# Fitting a nanobody to a Variovorax regulator

How do you grip a patch of greasy side chains with charges scattered along its edge? That is the problem posed by this largely helical site on a Cro/Cl family transcriptional regulator from Variovorax. Every structure and outcome here is computed, and none comes from an assay.

Target: MKKSRALELLGGSVGAAAKSIGRISSAAISQWPEDLPPRIEDRVLAALARKYLPPEMLGDGVGAPGAGARDGSGAHA

Starting nanobody: QVQLQESGGGLVQAGGSLRLSCAASGSFYITLSRGWYRQAPGKQRELVAAIIYDGGIDYANSVKGRFTISRDNAANTVYLQMNSLKPEDTAVYYCNVILISDDPRVEEYWGQGTQVTVSS

Predicted starting complex, target first:
């Protein structure tokens, strides 16, 4: 994925992208290479998944306890 | 533009099997999710199974152990193998894809639906 495409999807700025991804500064994003390595691309895709995918598709991977419902109160790690 | 073509539905006796297919055609960049929903008459549409971008898979509790979702990335196709079918599985099944287009934008597409009828 190109950095410019990732920024466009994440709100059009390094500041917006930092908010969407979390636990990263806009300064760190400014230093990304244009061709995103797999590790960075995975963080971009995870942010897009949190924003656009139905919560039920995200399953237990986001810490919902075994209730099957959103149980967003049960979010972990 | 992306188009979804579903196939594999029909009438089957309880305990039988069916395999649904959903082929995606058109131009896009990355798939975020592929999945199957179903809707029985008078009920809300429900997620049956999904595969997401990292290979994660989720199933509705009512189908776990009986249904298997799989994909063929070369063919842009997702499958739902439905075994040990019950009358309660009778519904219209819809293919769903959420993807990143070439623009880029995040876009959602639905198939037209395929009827699955399980007779007792």
């Amino acid at each position: 994925m190109k950095k410019s495409r990732a920024l466009e999807l994440l709100g059009g700025s390094v500041g917006a992208a930092a908010k969407s991804i979390g636990r990263i500064s806009s300064a760190a994003i400014s230093q990304w290479p244009e061709d995103l390595p797999p590790r960075i691309e995975d963080r971009v895709l995870a942010a897009l998944a949190r924003k656009y995918l139905p919560p039920e598709m995200l399953g237990d991977g986001v810490g919902a306890p075994g209730a099957g419902a959103r149980d967003g109160s049960g979010a972990h790690a | 533009q992306v188009q979804l073509q579903e196939s594999g539905g029909g009438l089957v006796q309880a305990g039988g099997s069916l395999r649904l297919s959903c082929a995606a055609s058109g131009s896009f960049y990355i798939t975020l999710s592929r999945g199957w929903y179903r809707q029985a008459p008078g009920k809300q549409r429900e997620l049956v199974a999904a595969i997401i971008y990292d290979g994660g898979i989720d199933y509705a509790n009512s189908v776990k152990g009986r249904f298997t979702i799989s994909r063929d990335n070369a063919a842009n196709t997702v499958y739902l193998q439905m075994n040990s079918l019950k009358p309660e599985d009778t519904a219209v099944y819809y293919c769903n894809v959420i993807l990143i287009s070439d623009d880029p934008r995040v876009e959602e597409y639905w198939g037209q639906g395929t009827q699955v009828t399980v007779s007792s």

Numbering is sequential along each chain, with no antibody scheme. Each round edits the nanobody baseline, the best design so far.

## Round 1

Q: With p.Pro104Arg, is the binder predicted to be less sticky?

A: Yes, far less. In CDR3, Pro104 rests against target Arg5, Glu8 and Leu9. Arginine keeps only Arg5, bringing positive charges together, which probably repel. Binder Tyr29 also loses its hydrogen bond to the target's Met1 backbone.

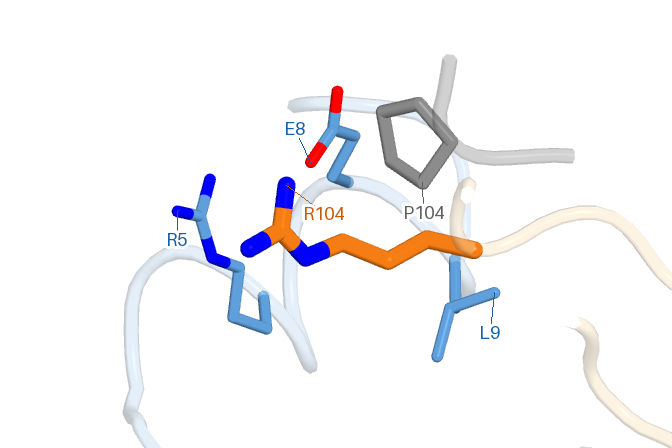
The p.Pro104Arg edit near target Arg5, Glu8 and Leu9, with the old side chain gray, the new orange and the target's residues blue. Here and below, any dashes link polar atoms that lie close in one sampled model; a bond that most other predictions lack is treated as absent in the text.

## Round 2

Q: Is p.Ser101Thr/p.Asp103Ser likely to harm binding?

A: No, likely neutral, so the baseline stays. Before and after, these CDR3 positions only graze target Arg5 and Glu8, respectively, which may explain the indifference.

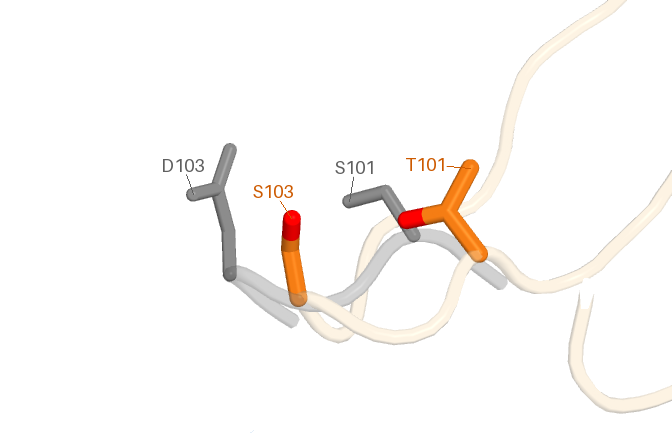
The p.Ser101Thr/p.Asp103Ser edits, with no target residue near enough to draw.

## Round 3

Q: Does p.Leu32Ile/p.Pro104Ile disrupt the modelled association?

A: Yes, it is disrupted. In CDR1, Leu32 skims target Leu45, Leu48 and Leu53, whereas isoleucine presses on Ala49 and Leu53. Binder Ile104 keeps target Arg5 and Leu9 but loses Glu8. Either edit could be responsible.

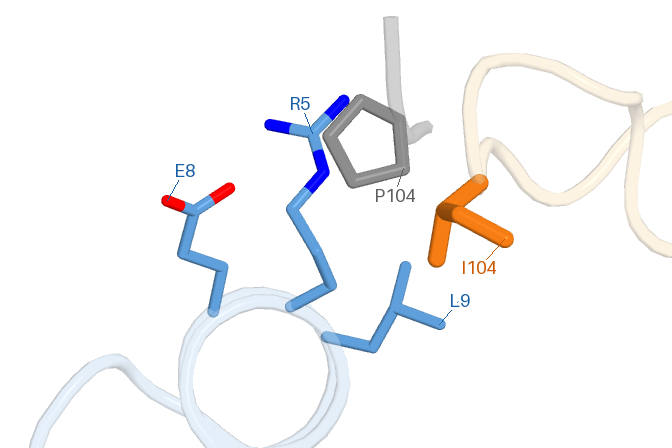
The p.Pro104Ile edit beside target Arg5, Glu8 and Leu9.

## Round 4

Q: Rate p.Tyr53Asp/p.Ile98Phe/p.Arg105Ser: predicted to help, hurt or be neutral?

A: It hurts badly, leaving no reliable pose. In the baseline, CDR2's Tyr53 covers target Leu45, Ala46 and Ala49, while CDR3's Ile98 meets target Leu53 and Arg105 brushes target Leu9. Aspartate seems ill suited to that nonpolar helix face, though its effect is not isolated.

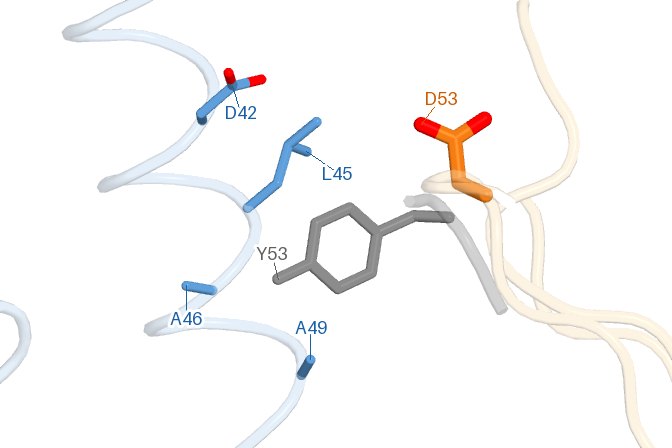
The p.Tyr53Asp edit, overlaid on the earlier pose, by target Asp42, Leu45, Ala46 and Ala49.

## Round 5

Q: Is the p.Pro104Lys variant expected to be less sticky?

A: Yes, much less. Like arginine, lysine touches target Arg5 but gives up Glu8 and Leu9. Long, positive side chains appear to fit poorly here.

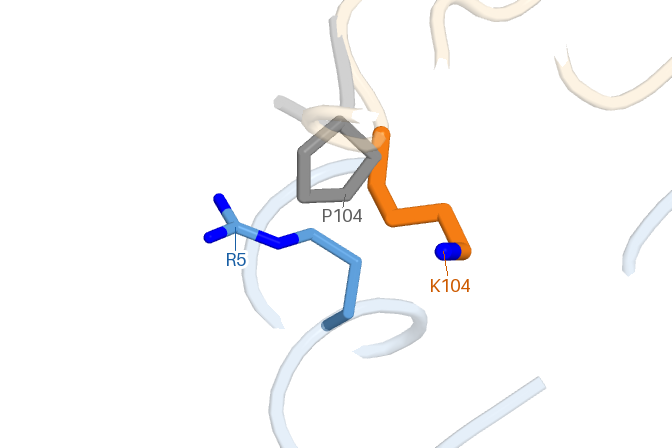
The p.Pro104Lys edit beside target Arg5, with the old binder overlaid on the new pose.

## Round 6

Q: Is p.Tyr29Phe/p.Ile30Leu/p.Tyr53Leu likely to harm binding?

A: Yes, likely very harmful, and no convincing pose emerges. In the baseline's CDR1, Tyr29 lies against target Met1 and Arg5, and Ile30 against target Leu45. The edits remove both tyrosine hydroxyls and the ring at 53, but blame cannot be apportioned.

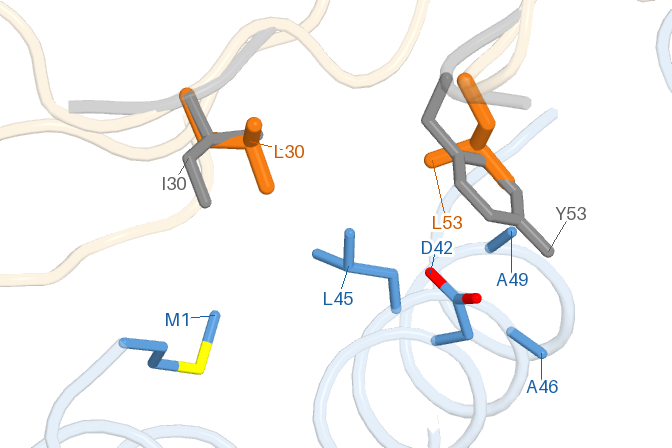
The p.Tyr53Leu/p.Ile30Leu edits, overlaid on the earlier pose, near target Met1, Leu45, Ala46 and Ala49.

## Round 7

Q: Does p.Ser33Thr/p.Ile52Met/p.Ile98Phe disrupt the predicted association?

A: Yes, it is weakened. In CDR1, Thr33 keeps serine's contact with target Leu53 but loses Met57. CDR2's Met52 still meets target Leu53, while binder Phe98 leaves it for target Tyr52. The extra bulk may crowd this patch.

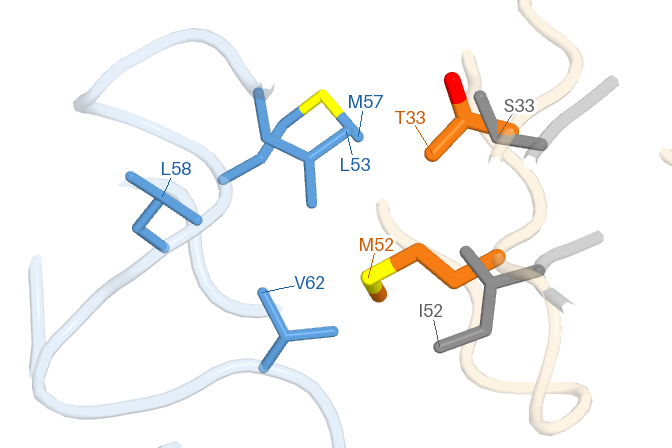
The p.Ile52Met/p.Ser33Thr edits among target Leu53, Met57, Leu58 and Val62.

## Round 8

Q: How does p.Tyr29His/p.Ser33Pro/p.Tyr53Met rate for predicted binding?

A: It hurts severely, with no dependable pose. Both contacting tyrosines change, and proline replaces a serine touching target Leu53 and Met57. Proline could distort CDR1, but that is a guess.

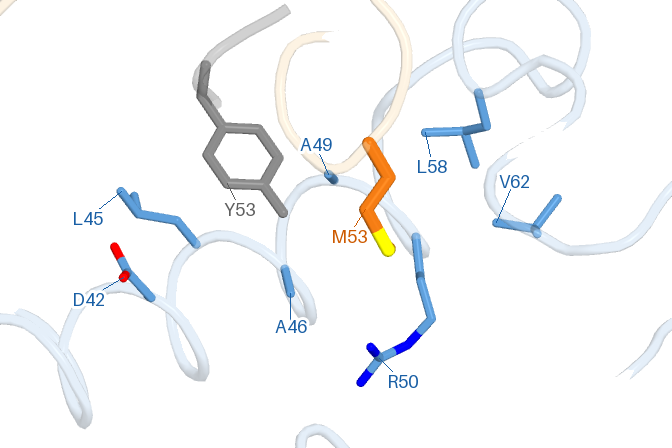
The p.Tyr53Met edit, overlaid on the earlier pose, near target Leu45, Ala46 and Ala49.

## Round 9

Q: Does p.Tyr29Ile/p.Leu32Phe make the modelled binder less sticky?

A: Yes, far less, and its placement is uncertain. Isoleucine has no hydroxyl to offer near target Met1, and phenylalanine may be too large beside the target's leucines.

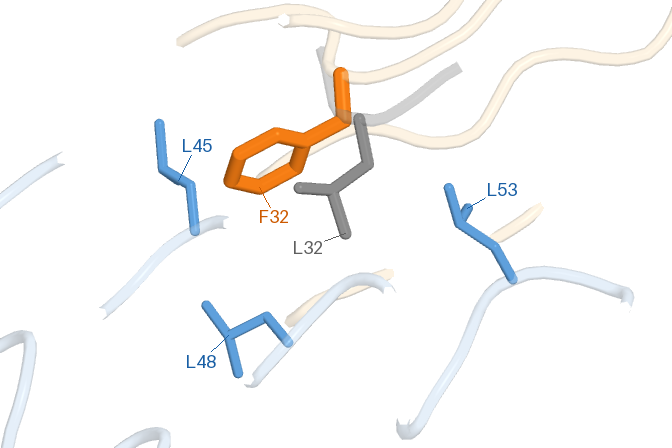
The p.Leu32Phe edit, overlaid on the earlier pose, by target Leu45, Leu48 and Leu53.

## Round 10

Q: Is p.Ser33Ala likely to harm binding?

A: No, likely beneficial, and it becomes the baseline. Alanine keeps target Leu53 while losing Met57. Removing a hydroxyl from greasy surroundings plausibly lowers the cost of shedding water. In this baseline, binder Tyr29 also hydrogen-bonds to target Glu41.

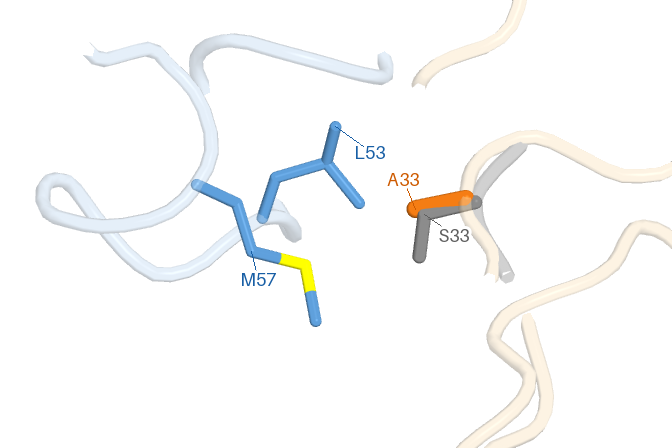
The p.Ser33Ala edit beside target Leu53 and Met57.

## Round 11

Q: Does p.Tyr29Arg/p.Tyr53Leu/p.Asp58Gly disrupt the computed association?

A: Yes, severely, and the pose moves. Arg29 loses tyrosine's hydrogen bonds and only grazes target Met1. Binder Leu53 holds target Leu45 but loses Ala46 and Ala49. In CDR2, Gly58 gives up aspartate's contact with target Gly59. The losses spread to CDR3, so no single cause stands out.

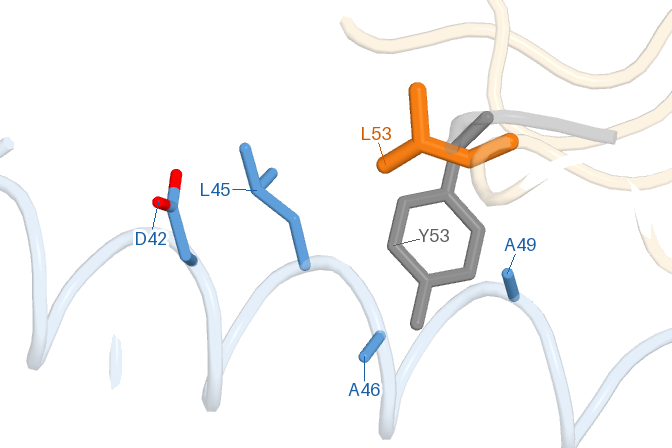
The p.Tyr53Leu edit by target Asp42, Leu45, Ala46 and Ala49.

## Round 12

Q: Rate p.Leu32Tyr: is it expected to help, hurt or be neutral?

A: It hurts greatly, leaving no trustworthy pose. Although leucine only skims target Leu45, Leu48 and Leu53, this lone edit suggests there is little room for a ring.

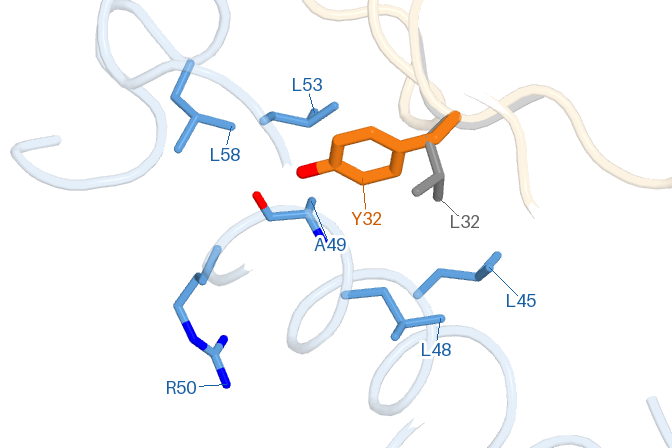
The p.Leu32Tyr edit, overlaid on the earlier pose, near target Leu45, Leu48, Ala49 and Leu53.

## Round 13

Q: Is the p.Leu32Arg/p.Ile98Met/p.Pro104Thr variant predicted to be less sticky?

A: Yes, far less, with no settled pose. Arg32 would put a charge among the target's leucines, a plausible penalty, but the edits facing target Leu53 and Arg5 could contribute too.

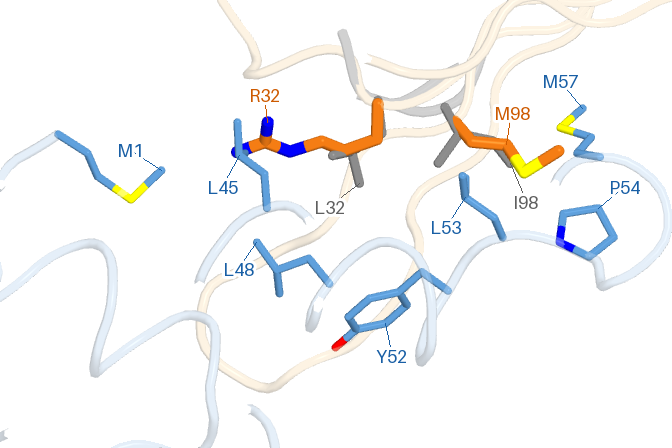
The p.Leu32Arg/p.Ile98Met edits, overlaid on the earlier pose, near target Leu45, Leu48, Tyr52 and Leu53.

## Round 14

Q: Is p.Asn96Gly/p.Ile98Leu/p.Arg105Val likely to harm binding?

A: Yes, likely very harmful, and the pose is unresolved. Of these CDR3 residues, only Ile98 makes firm contact, with target Leu53. Asn96 and Arg105 just brush target Met57 and Leu9, so altered loop shape may be involved.

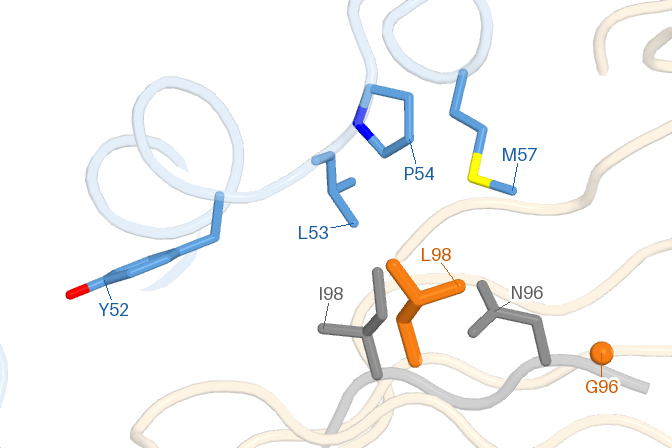
The p.Ile98Leu/p.Asn96Gly edits near target Tyr52, Leu53, Pro54 and Met57.

## Round 15

Q: Does p.Tyr29Phe/p.Ala50Leu disrupt the modelled association?

A: Yes, strongly. Phe29 still touches target Met1, but loses Arg5 and the hydrogen bonds to Met1 and Glu41. CDR2's Leu50 meets target Met57 as alanine does, yet binder Ile52 loses target Leu53 and Met57, perhaps through crowding.

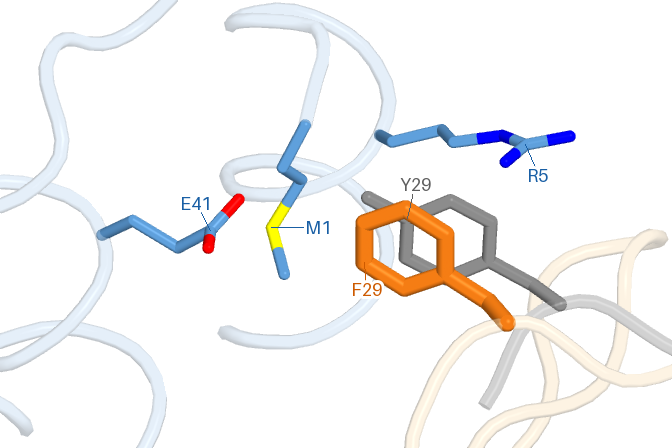
The p.Tyr29Phe edit beside target Met1, Arg5 and Glu41.

## Round 16

Q: What is the predicted rating for p.Tyr29Leu/p.Tyr53His?

A: Neutral, so the baseline stays. Leu29 loses the hydrogen bonds and only skims target Arg5, while His53 keeps target Leu45 and Ala46. New contacts from binder Leu32 to target Leu48 and binder Ile98 to target Pro54 may compensate. Tyr29 is apparently not indispensable.

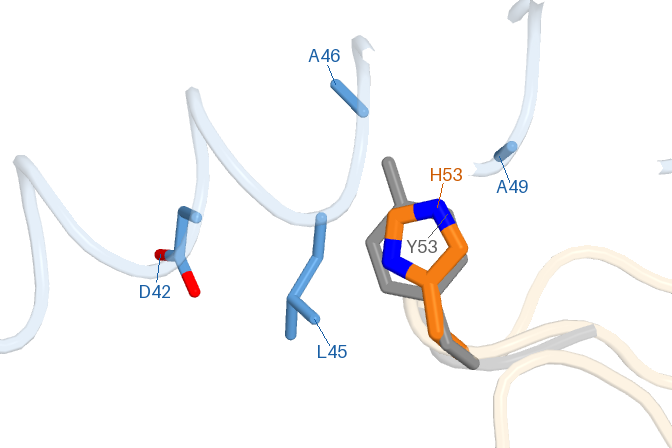
The p.Tyr53His edit by target Asp42, Leu45, Ala46 and Ala49.

## Round 17

Q: With p.Ile30Leu/p.Gly56Arg/p.Pro104Ser, is the binder expected to be less sticky?

A: No, stickier, and all three edits carry forward. Leu30 keeps target Leu45, and CDR2's Arg56 reaches target Val62, where glycine has no lasting contact. Ser104 retains target Glu8 and Leu9 and hydrogen-bonds to Arg5, as does the backbone of binder Ser101. These gains may outweigh the loss of binder Tyr29's bond to target Met1, though no edit earns sole credit.

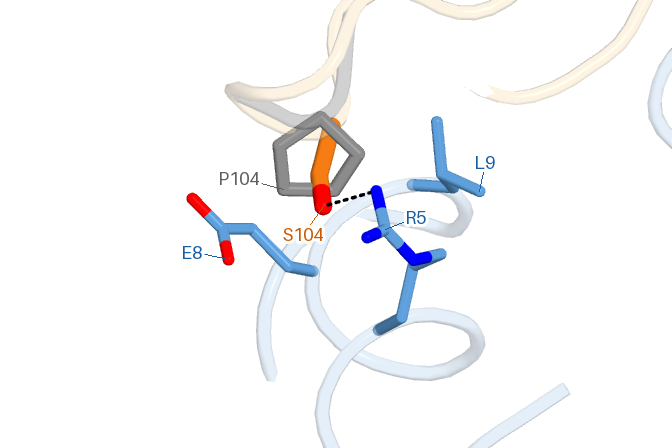
The p.Pro104Ser edit beside target Arg5, Glu8 and Leu9.

## Round 18

Q: Is p.Arg34Trp/p.Asp58Thr likely to harm binding?

A: No, likely beneficial, and both edits are kept. CDR1's Trp34 brushes target Met57, where arginine has no stable contact. Asp58 only grazes target Glu56 and Gly59, whereas threonine hydrogen-bonds to the target's Met57 backbone. That bond, with one less acid near Glu56, may explain the gain, but neither edit is tested alone.

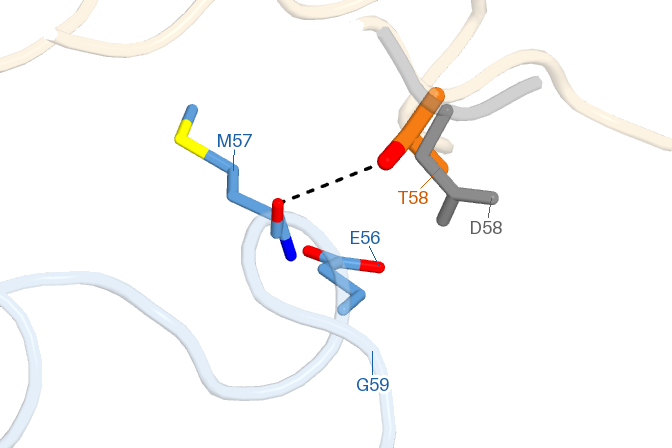
The p.Asp58Thr edit near target Glu56, Met57 and Gly59.

## What this target wants

The best design combines the edits from rounds 10, 17 and 18. It is predicted to bind far better than the start, with a confidently modelled interface.

Final nanobody: QVQLQESGGGLVQAGGSLRLSCAASGSFYLTLAWGWYRQAPGKQRELVAAIIYDGRITYANSVKGRFTISRDNAANTVYLQMNSLKPEDTAVYYCNVILISDDSRVEEYWGQGTQVTVSS

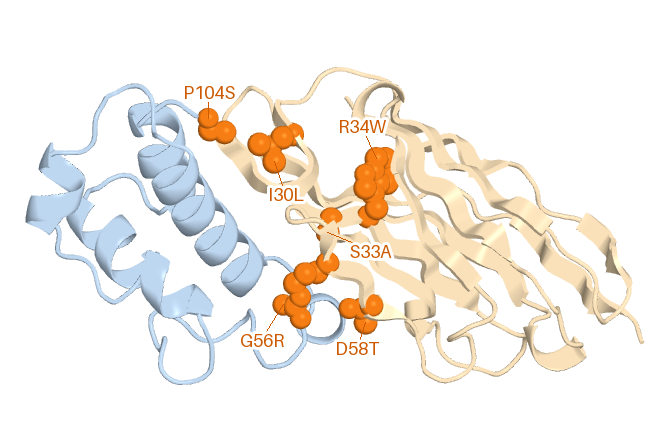
The final complex, target pale blue and binder pale orange, with side chains that differ from the start as orange spheres.

The predictions favor a snug nonpolar center. Binder Ala33, Ile52 and Ile98 meet target Leu53, while Ala50 and framework Tyr37 and Leu47 surround target Met57. Binder Leu30, Leu32 and a ring at 53 cover the target helix from Leu45 to Ala49. Binder Tyr29, Ile100 and Val106 add packing on target Met1, Leu9 and Tyr52, respectively.

At the edges, they favor small hydrogen-bonding side chains: binder Ser104 toward target Arg5, and Thr58 toward the target's Met57 backbone. Binder Arg56 and Trp34 accompany those gains without being tested separately.

They disfavor positive charge at binder position 104 and large side chains at 32. Less certainly, since the edits come in groups, they also disfavor extra bulk at 33 or 50, replacing Ile98, and losing the ring at 53.